Scientist: This site mixes acidic loops with helices bearing both positive charges and hydrophobic patches, so a binder has to cover the greasy parts without stranding a charge. It belongs to a response regulatory domain-containing protein from Geoalkalibacter, and the binder is an antibody Fv.

The target is: MAKKKILVLDDKHFSRVCSAILEREGFVPVIPESDKFFDTIHRWTDYGLVVASYPIAEKFVEKIQHTGTPVIVLSDFVNHEILESLKQFEICRCLIKPLDFENFIGIVGEMLDDGISIRGGYSLA

The starting design is: VH: QVQLVQSGAEVKKPGSSVKVSCKASGYNFRVSPLHWVRQAPGQGLEWMGVIFPYNGDADYNQRFKGRVTITADESTSTAYMELSSLRSEDTAVYYCARYDYSTYSLGYWGQGTLVTVSS VL: DIVMTQTPLSLSVTPGQPASISCRSSRSLDDILFITPLHWYLQKPGQSPQLLIYKVSNPFIGVPDRFSGSGSGTDFTLKISRVEAEDVGVYYCSQSLDIPSTFGQGTKLEIK

The predicted pose of the binder on its target:
């Protein structure tokens, strides 16, 4: 079976680091290269996981929440506004920056596998 | 607390090279890009390049392509910037600065290293 | 390269009066992810640059609330509501949308 893609939605510098880490572990990261990327993406289910910083993840809620696609939200802190935003995602984990890479990779693996079999809610990690 | 401590001032002759070090502490060096910015006397800030310590990748300002090399040593949490074929117009203060993922900008700067190029 | 143009290049202000610095980019800084990576730095005399405002309007830790940033697209503004003596220095806008990152020419703020 083809490996599922991981969509990375973040700043150019972080996305580059995140993608390098994911590739080293055998995952398939995808980084948007231009505005046209979003004009043509209508099958969010082609992605097994989305990794995005808050508030970027919030901009894509309507596109993701009906797909069952799991989301990792990256944030500098946790507050009431962020917690309310996370409730909008069907399958979500929030990670606090700066990332622990071993923990991040473990969660990616869990969500790619568990995202198929687990639905409803979010967690803080 | 984040700290970036740079090597000391240097005086160089035209045509030679200089290598400035930047020792980082207080954060995970591997995952935060580190930038180099210079400032000629009485002039503004000029971006030179960035190092990604995780895999050793670097990007450079085209104005310096072929003369600048930026590297990182994870074991010592130290980045290096080497500028070759020095000219008098390379006289400047050289800064390292840490890319801060939360701000998408350069939140922490080293103290600067004065490099003087004169014959 | 994205060219950043600041106006004015020099500013002399009576203490307690407002100041405003304009920054224009040669092309839109709007990101495909709706991030606008336009930042403001202050370099006080004899010091390294310090981050003031990131992503247009967000004050960095420890920055007084008299500093504010605004703008979008190609036009950005830094405002100081009441200039104090400690605000003396050179202000730079910067973009981190593209490589290379670029800075404005700087605006030197002095006290009358």

Colleague: All structures and binding outcomes here are computed predictions, with nothing measured experimentally. H: and L: mark the binder's heavy and light chains, and target residues have no prefix. Numbering is sequential along each chain, not an antibody scheme.

Scientist: H:Asn28 in CDR-H1 grazes Leu99, while H:Tyr54 in CDR-H2 lies against Ala20, Ile21 and Arg24, hydrogen bonding to the arginine. Is swapping both to Trp favourable or unfavourable?

Colleague: Strongly unfavourable, by prediction. No reliable binding pose emerges. The added bulk may be hard to fit, but neither swap can be blamed alone.

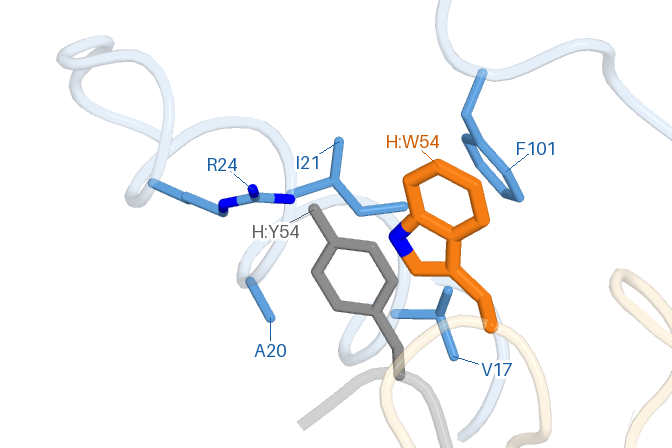
H:Tyr54 to Trp beside Val17, Ala20, Ile21 and Arg24, with the old side chain gray, the new one orange and target residues blue. Throughout, dashed lines are the polar contacts of just the one model drawn; some don't hold up in repeat predictions, and the text doesn't count them.

Scientist: H:Tyr99 in CDR-H3 hydrogen bonds to Asp11 and touches His13, and L:Phe34 in CDR-L1 rests against Lys59. Does H:Tyr99 to Glu with L:Phe34 to Trp leave binding unchanged?

Colleague: No, predicted binding falls sharply, and the docking becomes uncertain. Glutamate could repel Asp11, though the tryptophan may also contribute.

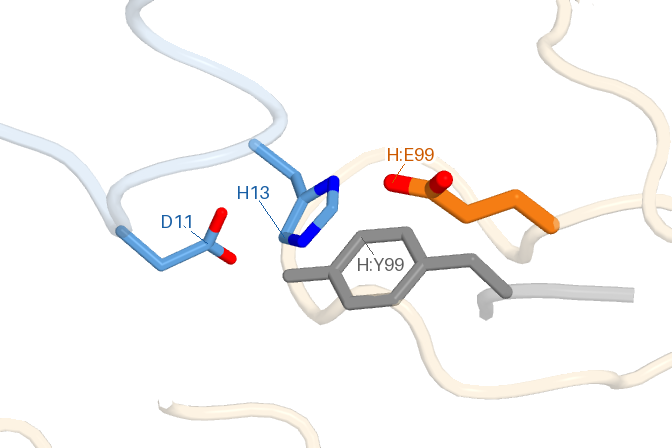
H:Tyr99 to Glu near Asp11 and His13.

Scientist: So if I introduce just H:Tyr99 to Leu, beside the same Asp11 and His13, does binding go down?

Colleague: Yes, it is expected to drop steeply, with no dependable pose. Leucine cannot hydrogen bond to Asp11, and hydrophobicity alone seems insufficient.

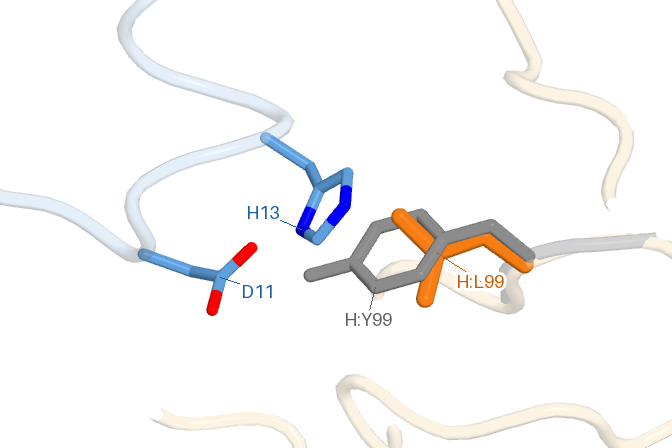
H:Tyr99 to Leu, overlaid on the earlier pose with Asp11 and His13.

Scientist: H:Tyr104 in CDR-H3 hydrogen bonds to Asp10 and leans on Asp11. Can you tell me whether H:Tyr104 to His damages the interface?

Colleague: Yes, predicted binding suffers badly, and the mutant has no clear placement. Histidine can donate a hydrogen bond, but probably lacks tyrosine's reach.

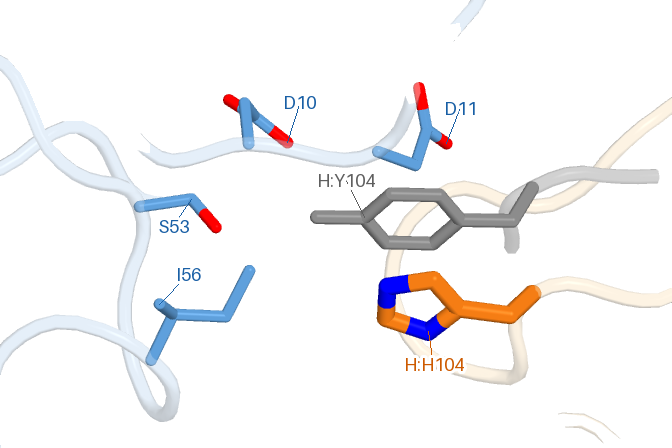
H:Tyr104 to His among Asp10, Asp11, Ser53 and Ile56.

Scientist: H:Phe52 in CDR-H2 covers His13, Arg16 and Val17. Is H:Phe52 to Leu favourable or unfavourable?

Colleague: Very unfavourable in the prediction, which gives no trustworthy complex. A broad, flat ring likely spans this helix face better than a smaller, branched chain.

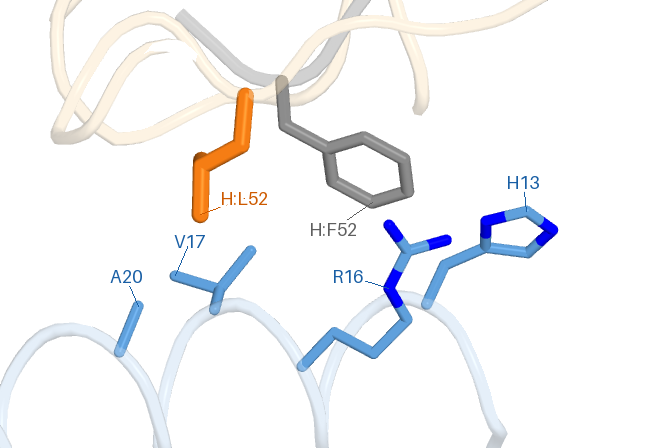
H:Phe52 to Leu facing His13, Arg16, Val17 and Ala20.

Scientist: L:Ile32 in CDR-L1 touches Ser34, Asp35 and Phe38. Does binding stay unchanged with L:Ile32 to Tyr plus H:Tyr54 to Trp, over at Ala20, Ile21 and Arg24?

Colleague: No, computed binding goes far down, leaving the contacts uncertain. Both mutants containing H:Trp54 fare poorly, which casts suspicion on it without isolating it.

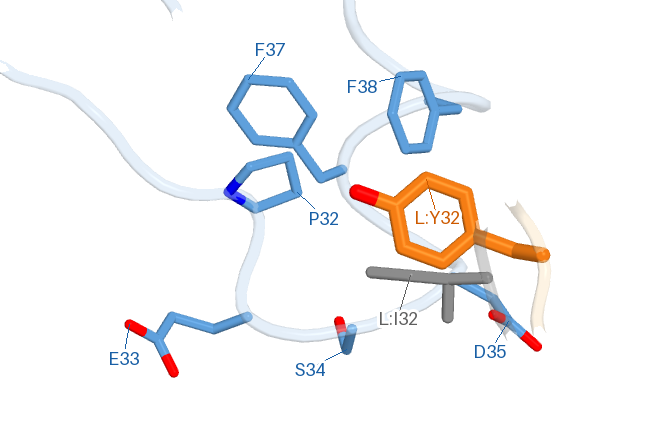
L:Ile32 to Tyr, overlaid on the earlier pose near Pro32, Ser34, Asp35 and Phe38.

Scientist: L:Pro37 in CDR-L1 has no consistent contact with the target. If I introduce L:Pro37 to Thr, does binding go down?

Colleague: No, predicted binding rises greatly, and this becomes the current lead. The threonine only brushes Asp11, but H:Tyr99 now packs against Asp11, and H:Ser102 gains a hydrogen bond to Asp76. Removing proline's backbone constraint may let neighbouring loops settle better.

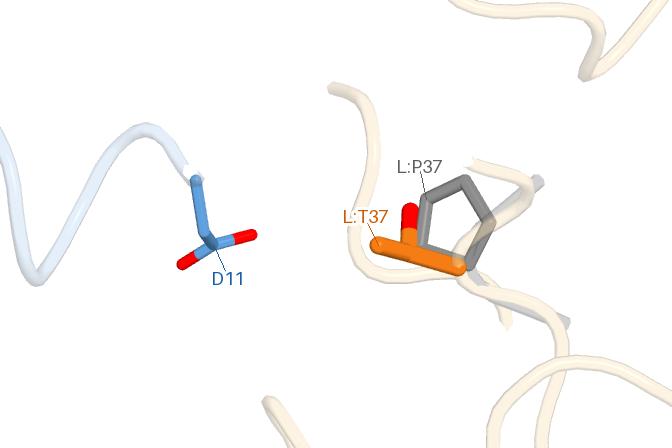
L:Pro37 to Thr near Asp11.

Scientist: L:Val56 in CDR-L2 also lacks a regular target partner. Would L:Val56 to Ala damage the current lead's interface?

Colleague: Yes, binding is expected to suffer greatly. Alanine has no regular partner either, so the contacts don't explain it. Perhaps valine supports the binder's own loops.

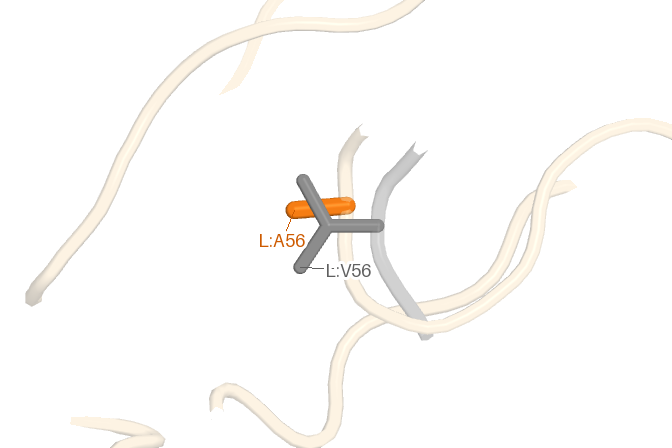
L:Val56 to Ala, with no target residue close enough to show.

Scientist: H:Tyr99 now nestles against Asp11 and His13, still hydrogen bonding to the aspartate. Is H:Tyr99 to Thr favourable or unfavourable?

Colleague: It is predicted to be highly unfavourable, with no settled pose. Threonine keeps a hydroxyl, but on a short side chain. Together with leucine, it suggests that this position needs the ring and its distant hydroxyl.

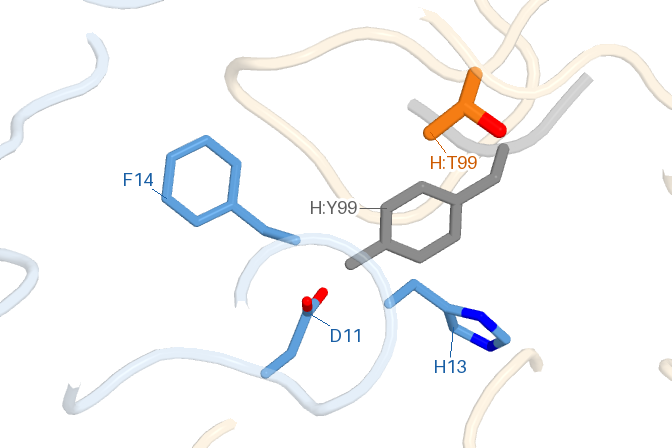
H:Tyr99 to Thr beside Asp11, His13 and Phe14.

Scientist: H:Asp57 in CDR-H2 forms a salt bridge with Arg16. Does H:Asp57 to Trp leave binding unchanged?

Colleague: No, modelled binding plunges, and the complex is poorly defined. Lost charge, added bulk or both could be responsible.

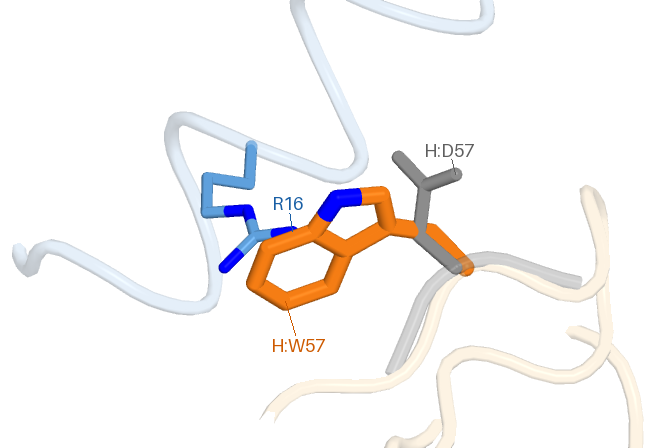
H:Asp57 to Trp, overlaid on the earlier pose beside Arg16.

Scientist: L:Ile35 in CDR-L1 sits against Asp11 and Ile56. If I introduce L:Ile35 to Met, does binding go down?

Colleague: Yes, it drops in the prediction. Methionine keeps both contacts and adds Asp10, so touching more is no guarantee. The stiffer, branched isoleucine may fit better.

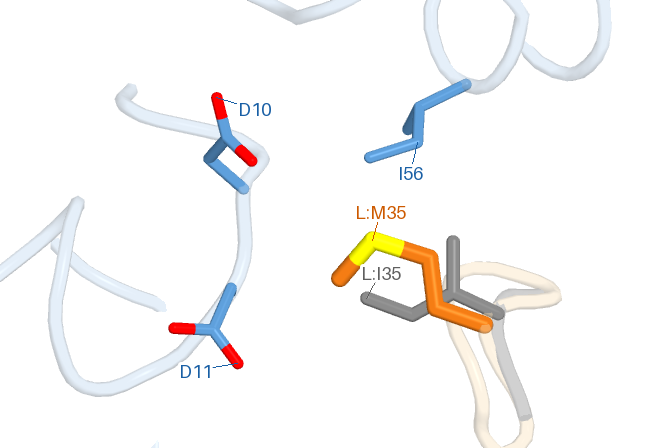
L:Ile35 to Met among Asp10, Asp11 and Ile56.

Scientist: H:Asp59 in CDR-H2 also makes a salt bridge with Arg16. Can you tell me whether H:Asp59 to Asn damages the interface?

Colleague: Yes, computed binding suffers severely, with no credible docking. Asparagine is nearly the same size but neutral, which points to the charge as what matters.

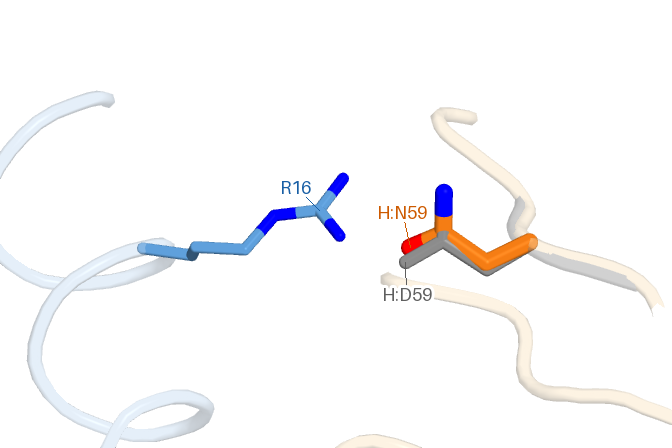
H:Asp59 to Asn, overlaid on the earlier pose with Arg16.

Scientist: Back at Arg16's other salt bridge partner, is H:Asp57 to Glu favourable or unfavourable?

Colleague: Neither; the prediction looks neutral, and the current lead keeps aspartate. Glutamate preserves the bridge, so extra length seems tolerable when the charge stays.

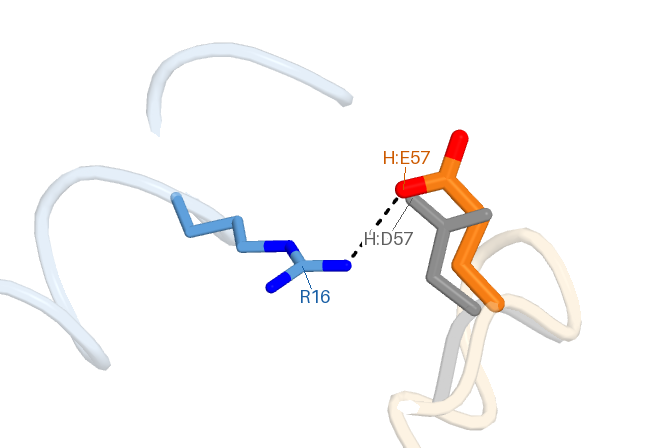
H:Asp57 to Glu beside Arg16.

Scientist: L:Asp98 in CDR-L3 has a salt bridge to Lys12 in the starting design, but only grazes it in the current lead. Does L:Asp98 to Phe leave binding unchanged?

Colleague: No, predicted binding falls heavily, and no pose is convincing. So faint a contact hardly explains that, though charges attract at a distance and a hydrophobic ring may suit this polar spot poorly.

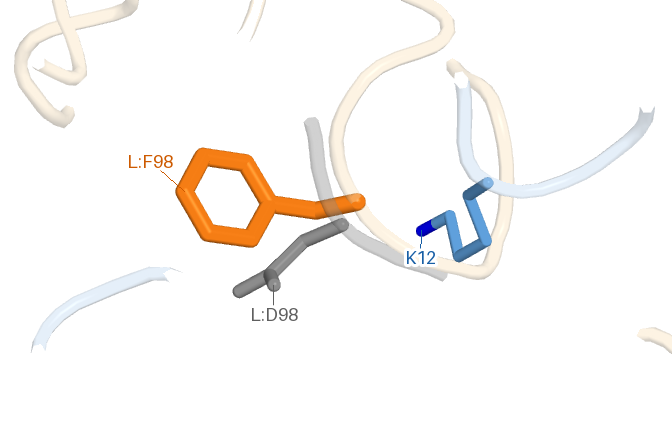
L:Asp98 to Phe near Lys12.

Scientist: H:Tyr54 still touches Ala20, Ile21 and Arg24, now without its hydrogen bond. If I introduce H:Tyr54 to Val, does binding go down?

Colleague: No, it is predicted to go up, so valine joins L:Thr37 in the current lead. It keeps Ala20 and Ile21 and lets go of Arg24. A compact hydrophobic group apparently suits this small patch.

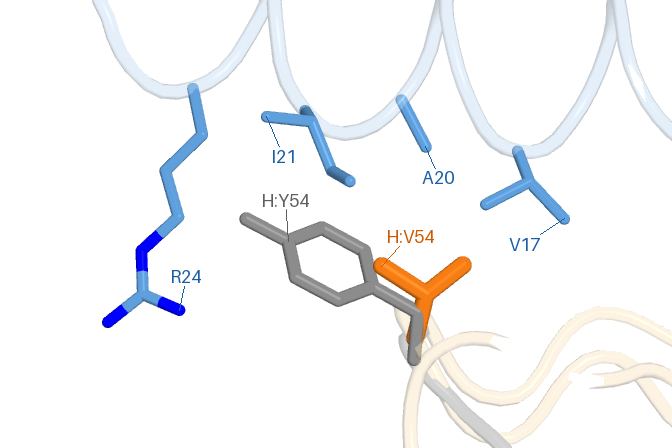
H:Tyr54 to Val facing Val17, Ala20, Ile21 and Arg24.

Scientist: With H:Val54 on Ala20 and Ile21, and L:Phe34 on Lys59 and Phe60, would H:Val54 to Tyr plus L:Phe34 to Gln damage the interface?

Colleague: Yes, modelled binding suffers greatly. Tyrosine regains Arg24, while glutamine keeps Lys59 but loses Phe60. Undoing the valine swap presumably costs something, and losing the light chain's aromatic packing may add to it.

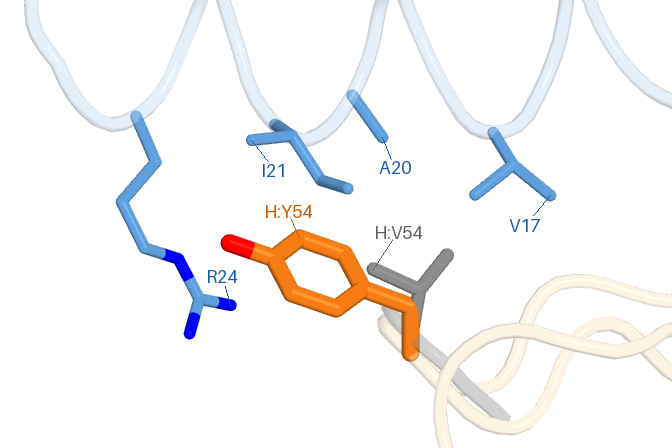
H:Val54 to Tyr beside Val17, Ala20, Ile21 and Arg24.

Scientist: H:Tyr101 in CDR-H3 touches Phe14 and makes a backbone hydrogen bond to Lys97. L:Ile32 contacts Pro32, Ser34, Asp35 and Phe38. Is H:Tyr101 to Glu with L:Ile32 to Tyr favourable or unfavourable?

Colleague: Favourable, by prediction, and both are kept. H:Glu101 retains the old contacts, packs against Lys97 and Pro98, and hydrogen bonds to Leu99's backbone. L:Tyr32 hydrogen bonds to Pro32's backbone and lies along Glu33 and Ser34. Elsewhere, H:Tyr99 gains packing with Phe14 and a bond to its backbone, while H:His35 loses a hydrogen bond to His13 and L:Leu33 leaves Asp10. The new bonds to the target's backbone may outweigh those losses, but neither swap earns the credit alone.

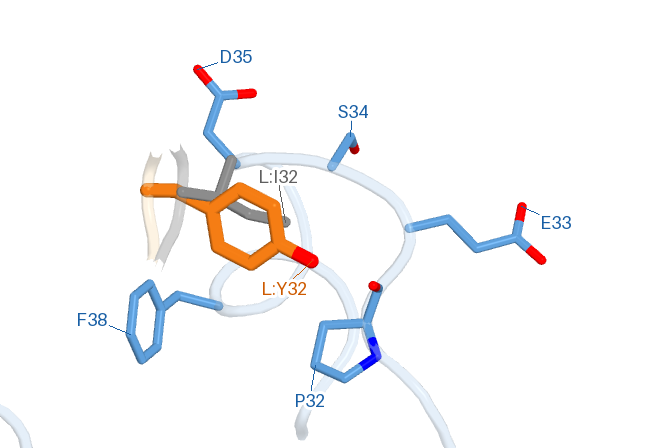
L:Ile32 to Tyr near Pro32, Glu33, Ser34, Asp35 and Phe38.

Scientist: Which design comes out best overall?

Colleague: The one combining L:Pro37 to Thr, H:Tyr54 to Val, H:Tyr101 to Glu and L:Ile32 to Tyr. Its interface is confidently modelled, and its predicted binding is far better than the starting design's.

Its sequence is: VH: QVQLVQSGAEVKKPGSSVKVSCKASGYNFRVSPLHWVRQAPGQGLEWMGVIFPVNGDADYNQRFKGRVTITADESTSTAYMELSSLRSEDTAVYYCARYDESTYSLGYWGQGTLVTVSS VL: DIVMTQTPLSLSVTPGQPASISCRSSRSLDDYLFITTLHWYLQKPGQSPQLLIYKVSNPFIGVPDRFSGSGSGTDFTLKISRVEAEDVGVYYCSQSLDIPSTFGQGTKLEIK

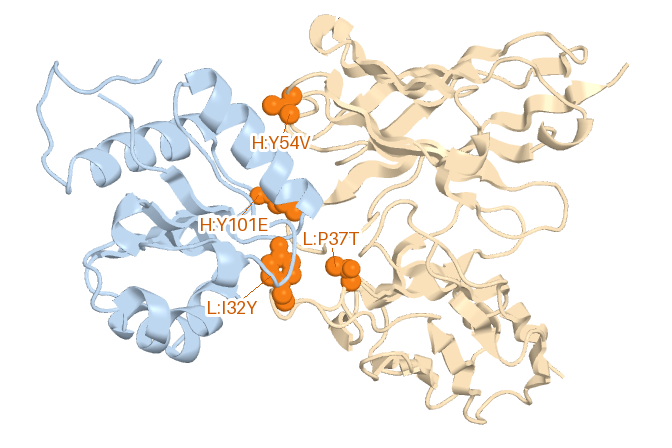
The whole final complex, with the target pale blue, the binder pale orange and side chains that differ from the start as orange spheres.

Scientist: So what does this target want from a binder?

Colleague: The predictions favour tyrosines at H:99 and H:104 to hydrogen bond with Asp11 and Asp10, an aromatic ring at H:52 across His13, Arg16 and Val17, and a compact hydrophobic residue at H:54 against Ala20 and Ile21. Arg16 calls for an acid at H:59. Either acid serves at H:57, although that salt bridge is absent from the final complex.

On the light chain, they favour threonine over proline at L:37, and keeping L:Ile35, L:Val56, L:Asp98 and probably L:Phe34. H:Glu101 and L:Tyr32 are favoured as a pair, both reaching the target's backbone. The predictions argue against shortening the central aromatics, removing the acids near Arg16 and Lys12, and, less certainly, placing tryptophan at H:54. They also caution against assuming that a residue is free to change because it makes little contact with the target.